# Reading a nanobody's interface with a DUF4258 protein

The starting design is a nanobody that rests its CDR2 and CDR3 loops against a DUF4258 domain-containing protein from a Campylobacterota bacterium.

Target: MIKFTRHSLERMNNRGISKEMIMLTIQYGENIKDKIILNCKIIKNILTKVNVEMKSKLLKLLDKGGITVVMADDASIITVYNCNR

Starting nanobody: QVQLVESGGGSVQAGGSLRLSCAASGTISNFAVMGWFRQAPGKEREGVAALTVKNGRTYYADSVKGRFTVSLDNAKNTVYLQMNSLKPEDTALYYCAAMKELDLPLLEEEVYDYWGQGTQVTVSA

The predicted pose of the binder on its target:
């Protein structure tokens, strides 16, 4: 299990999961236990409720299929992976 | 132009409870994260709790997990720290802090943009 610092977030970026995607997910994702999920369904629901700048960012994330961030209670990132939808 | 003002500090015996409040001059929904920090005498300031404003998720340092609860009241534009089962080692100056745009790690002081002046909590044995 990998805890993420600022340095570790740069390493996740090299796997096609950007820092921006992770930060959007932490802010806007739905909480399910230790997971924060920002999948295509959730993104589409949010698009009707945000301003133009944020909509643009979320549309880019939607094109990539969204991600899930697994976070510990102490705010360390355990893992990050692409959503299937 | 952002001002954060803590209140609710005081003296209490071990096992007691206190509720800290942090009132913001700006709208709290404009911040990504609200956090609580503390600094004991002779020690470095440490993260205690954080809350991501948009989805309400909360985070805690191991030393306070299960005893402290961070919460947000958007109508009152106020963030709270409910502190239960207080111990002498919780004695510290407690600070409210805010992050305009989310950065990581959420419990490290270096990523927070705005700070209150602090409120003292003293827990006697």

Numbering runs sequentially along each chain, without an antibody scheme. All structures and binding effects here come from computation, not experiment.

In CDR2, Asn55 hydrogen-bonds to the target's backbone at Ile26, Gln27 and Gly29, Arg57 does so at Lys33, Lys35 and Met71, and Tyr59 lies against target Met71, Asp73 and Ala75. In CDR3, Leu102 covers Met23, Ile26 and Gln27 on a target helix. Each variant is built on the best design so far, called the template, and compared with it.

## 1. K54N + L106V

What do two shorter side chains do? They are predicted to destabilize the complex greatly. In the template, Lys54 leans on target Tyr28 and Leu106 on target Ala75. The variant has no reliable placement, so neither mutation can be singled out.

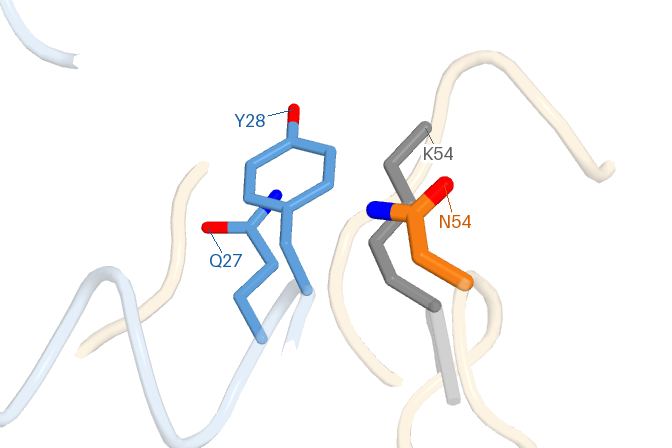
K54N near target Gln27 and Tyr28, with the old side chain gray, the new one orange and target residues blue. The close-ups each come from a single predicted structure, whose polar contacts are dashed; some don't hold up in repeat predictions, and the text doesn't count them.

## 2. A32N + N55Q + R57Q + Y59W

How does a remodelled CDR2 fare, with a CDR1 change alongside? Predicted affinity is much lower, and the binding position is uncertain. Glutamine may overshoot the target backbone that Asn55 meets, and it lacks Arg57's many hydrogen-bond donors.

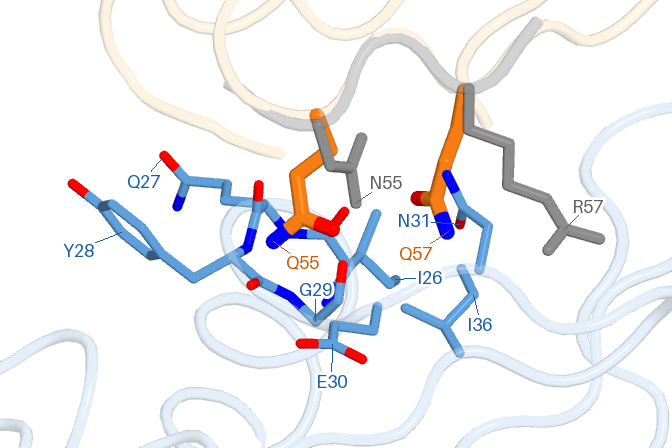
N55Q and R57Q, overlaid on the template's pose, near target Ile26 to Asn31 and Ile36.

## 3. T52S + N55S

Can serine fill both CDR2 positions? The pair is expected to hurt badly, and no clear pose emerges. Thr52 only grazes target Ile26, so the likelier cause is losing Asn55's amide, which bonds to the target backbone.

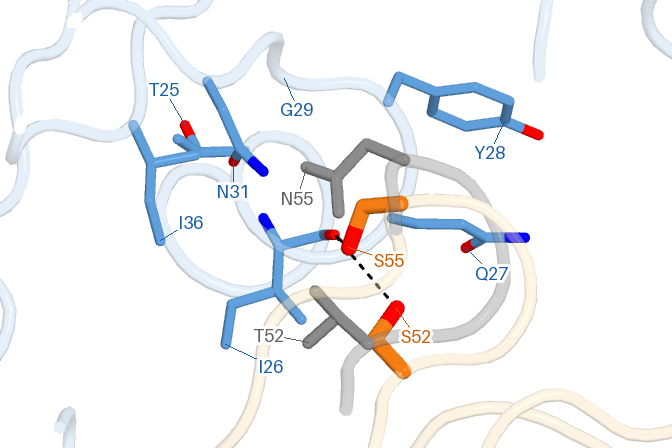
N55S and T52S near target Ile26, Gln27, Gly29 and Asn31.

## 4. Y59H + L106S

What if two side chains become smaller and more polar? This variant is predicted to bind far more weakly, without a settled position. Tyr59 and Leu106 both touch target Ala75, so the swaps may strip away its nonpolar cover.

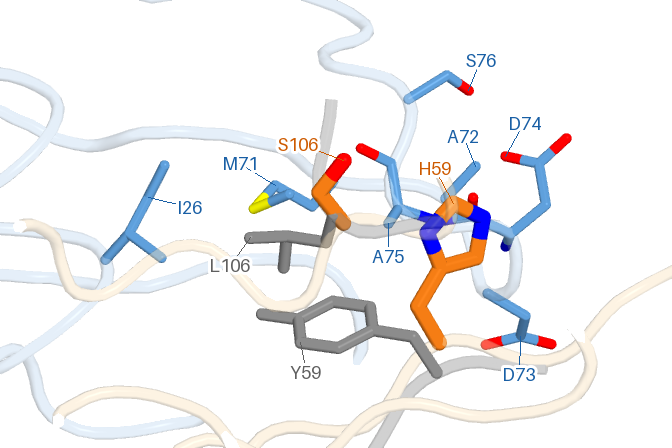
Y59H and L106S, overlaid on the template's pose, near target Met71, Asp73 and Ala75.

## 5. K54D + R57N

What follows when CDR2 gives up two positive charges? Predicted affinity is lower, and the nanobody shifts. Asp54 gains a hydrogen bond to target Gln27 and a salt bridge to target Lys49. However, Asn57 reaches only target Asn31, and Tyr59 leaves target Met71 and Ala75. The new bonds apparently do not repay these losses.

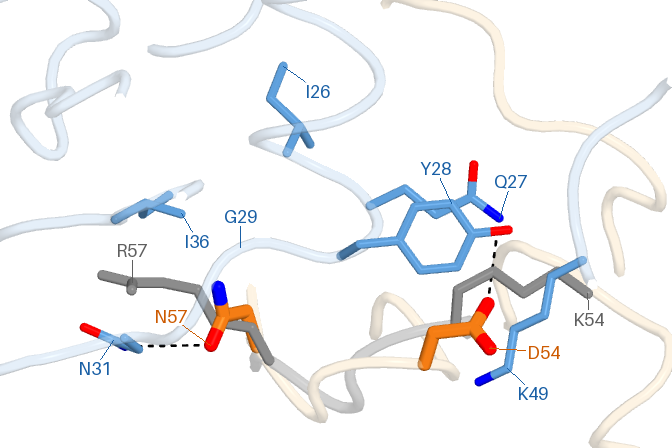
R57N and K54D near target Gln27, Tyr28, Asn31 and Lys49.

## 6. Y59F + L102F + L104A + L106M

Are these hydrophobic residues interchangeable? Together the swaps are predicted to destabilize the complex severely, leaving no dependable pose. Alanine may fall short of target Met23, which Leu104 touches, and Tyr59 loses its hydroxyl, but the effects cannot be separated.

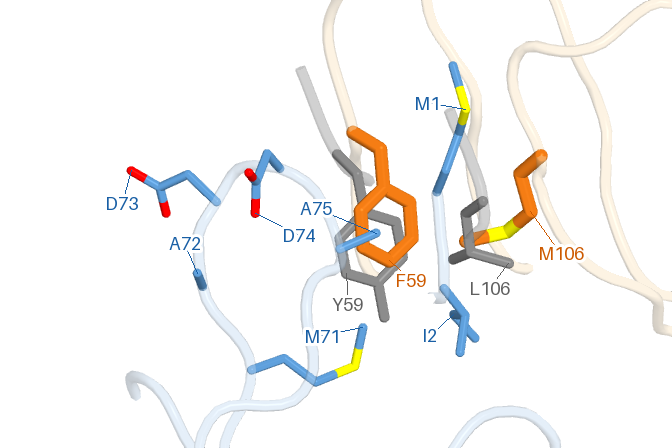
Y59F and L106M near target Met1, Ile2, Met71 and Ala75.

## 7. N55Y + L102I

How do a ring and a branched side chain suit the target helix? They are expected to hurt greatly, and placement is uncertain. Isoleucine keeps Leu102's nonpolar character, whereas tyrosine probably cannot reproduce Asn55's close backbone bonds.

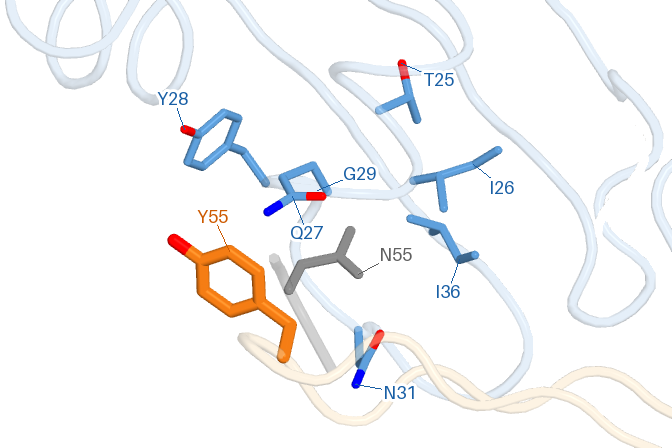
N55Y near target Ile26, Gln27, Gly29 and Asn31.

## 8. T52H + R57H + Y59D + D103S

What happens with two histidines and a relocated acid? Predicted affinity drops sharply, with no trustworthy pose. Histidine lacks Arg57's reach, and Asp59 would put a negative charge beside target Asp73, where a ring sits in the template.

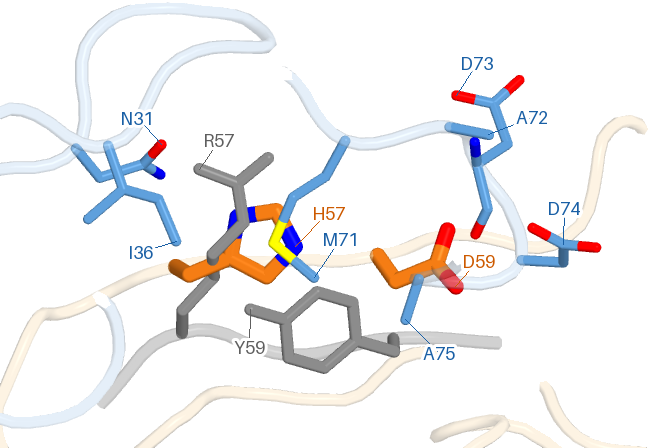
R57H and Y59D near target Asn31, Ile36, Met71 and Asp73.

## 9. Y59W + L106I

What about a larger ring and a leucine isomer? The nanobody is predicted to bind much more weakly and finds no definite position. Both residues border target Ala75 in the template, so shape may matter there as well as hydrophobicity.

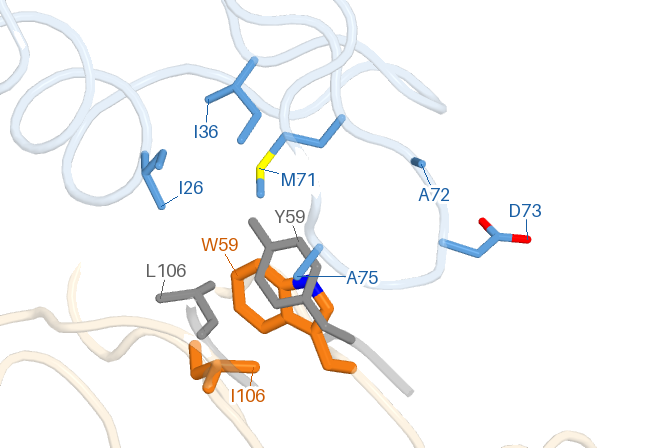
Y59W and L106I near target Met71, Asp73 and Ala75.

## 10. K54G + L102F + D103S + E108D

How does glycine in CDR2 combine with three CDR3 mutations? The set is expected to hurt substantially. Phe102 keeps leucine's partners, but Gly54 merely brushes target Gln27 and Tyr28. The unchanged Arg57 also loses its bonds to the target backbone at Lys33 and Met71. These losses may contribute, though they do not clearly explain so large a drop.

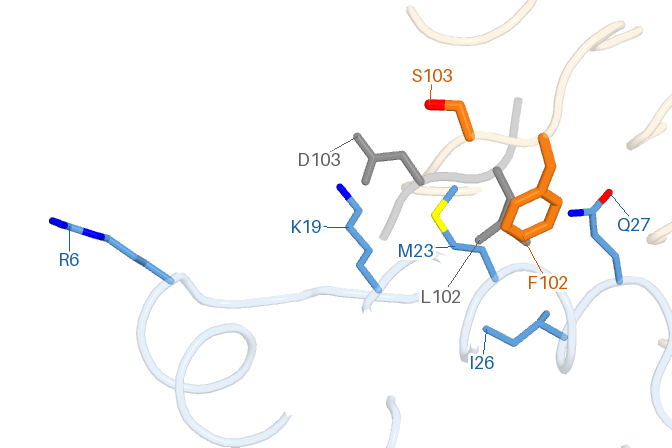
L102F and D103S near target Lys19, Met23, Ile26 and Gln27.

## 11. Y59F + V111L

What do two conservative swaps do? Predicted affinity is far lower, and the pose is unresolved. Val111 has no lasting target contact, which casts suspicion on Tyr59's missing hydroxyl, although Leu111 could instead disturb CDR3.

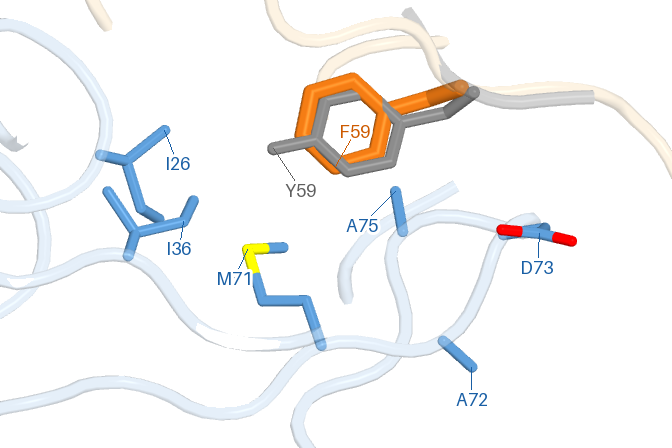
Y59F near target Ile36, Met71, Asp73 and Ala75.

## 12. A32G + K54T + N55Q + Y59F

Where does Y59F lead in different company? This variant is predicted to bind more weakly, in a shifted pose. Gly32 and Thr54 make no sustained contact, and Gln55 touches target Gln27 without asparagine's hydrogen bonds. Phe59 sits against target Ile36 and Ala75. Arg57 moves over to bond with the target backbone at Ile26 and Gly29, perhaps partly compensating.

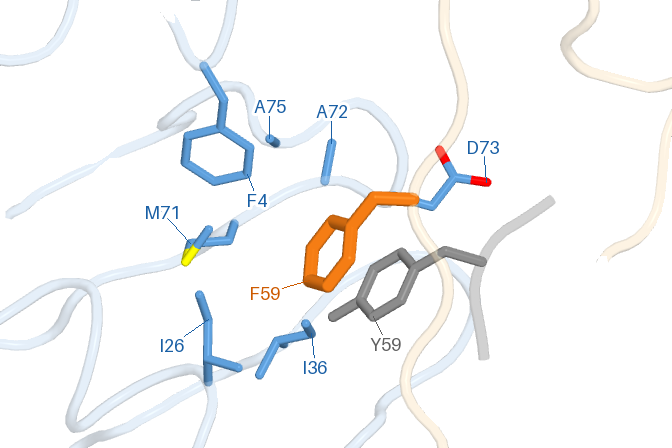
Y59F near target Phe4, Ile36, Met71 and Ala75.

## 13. R57K + Y59A

What if position 57 keeps its charge while position 59 loses its ring? The pair is predicted to destabilize the complex strongly, with no convincing placement. Lysine cannot copy arginine's spread of hydrogen bonds, and alanine probably leaves target Met71 uncovered.

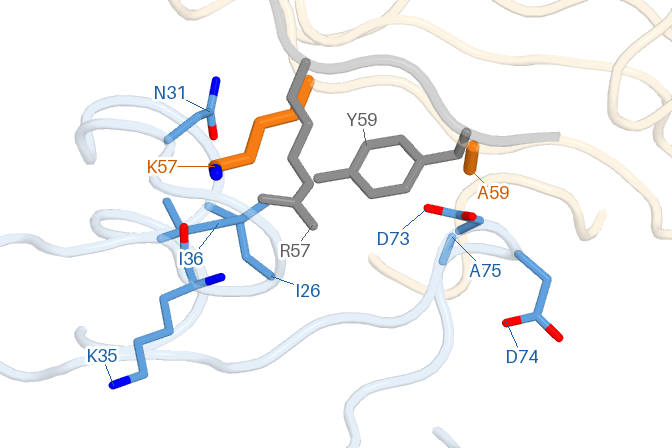
R57K and Y59A, overlaid on the template's pose, near target Asn31, Lys35, Ile36 and Ala75.

## 14. K54N + L102V + D103S + E110G

How does K54N fare alongside a trimmed, less acidic CDR3? Predicted affinity is higher, and all four mutations enter the template. Asn54 stays against target Tyr28 and bonds to the backbone of target Gln27. Val102 keeps leucine's partners and adds a hydrogen bond from its backbone to that same glutamine. Nanobody Glu101 now meets target Met54 and forms a salt bridge with target Lys57. Ser103 and Gly110 make little or no contact, but might help reshape the loop. No single mutation can take the credit.

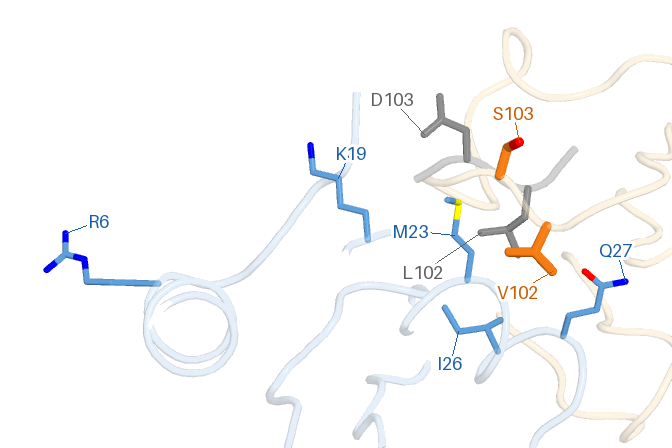
L102V and D103S near target Lys19, Met23, Ile26 and Gln27.

## 15. V102F + P105E

What do a ring and an acid bring to CDR3? The variant is predicted to bind more tightly and becomes the template. Phe102 covers the same helix patch as valine, though positions 54 and 102 lose their hydrogen bonds to target Gln27. Glu105 gives up proline's contacts with target Met1 and Ile2. In exchange, Tyr59 and Leu106 reach target Ile2, and Leu104 reaches target Phe4. Removing proline may free the loop to bury more nonpolar surface.

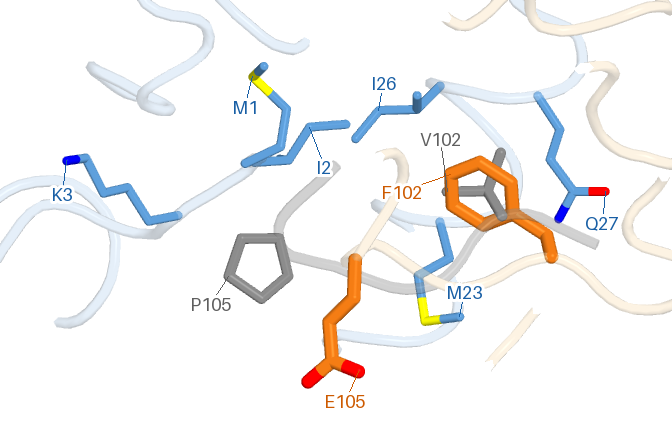
V102F and P105E near target Met1, Ile2, Met23, Ile26 and Gln27.

## 16. N54G + T58A + L106V + E108D

What happens when four side chains shrink? Predicted affinity is essentially unchanged, so the template stays. Gly54 only skims target Tyr28, and Val106 retains just a light touch on target Ile2. Positions 58 and 108 remain out of steady contact. Thr52 and Asn55 gain contacts with target Gln27, possibly offsetting the losses. This variant contains all four residues introduced in variant 10, so their effect appears to depend on their surroundings.

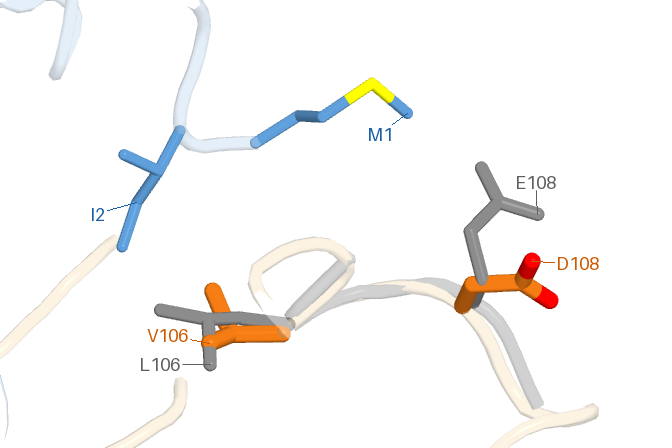
L106V and E108D near target Met1 and Ile2.

## The resulting design

The best design is variant 15, which carries K54N + L102F + D103S + P105E + E110G. It has a confidently modelled interface and is predicted to bind far more tightly than the starting nanobody.

Final nanobody: QVQLVESGGGSVQAGGSLRLSCAASGTISNFAVMGWFRQAPGKEREGVAALTVNNGRTYYADSVKGRFTVSLDNAKNTVYLQMNSLKPEDTALYYCAAMKEFSLELLEEGVYDYWGQGTQVTVSA

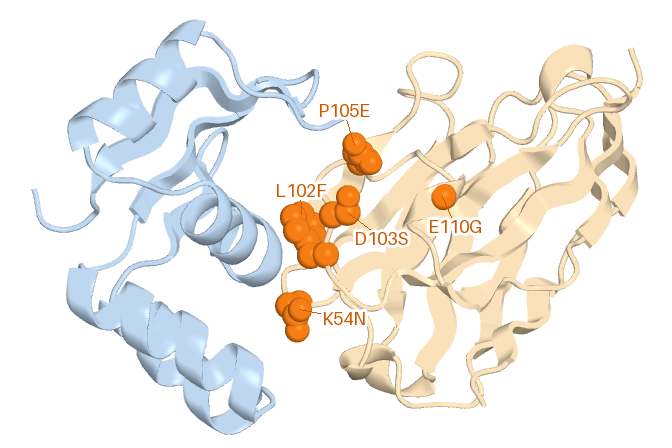
The whole final complex, with the target pale blue, the nanobody pale orange and side chains that differ from the start as orange spheres.

## What this target wants

The predictions favor keeping three CDR2 residues. Asn55 offers a short amide to the target backbone at Ile26 and Gly29. Arg57 reaches target Asn31 and Ile36 with a long, hydrogen-bonding side chain. Tyr59 lays its ring against target Ile2, Met71 and Ala75. Every variant replacing any of them has lower predicted affinity, although none is changed alone.

In CDR3, the predictions favor hydrophobic side chains: Phe102 over target Met23, Ile26 and Gln27, and leucines 104, 106 and 107 around the target's N-terminal Met1, Ile2 and Phe4. Positions 54, 102 and 106 accept more than one residue, depending on the rest of the design. Avoid assuming that a similar side chain can stand in at 55, 57 or 59, or that an extra salt bridge will make up for disturbing them.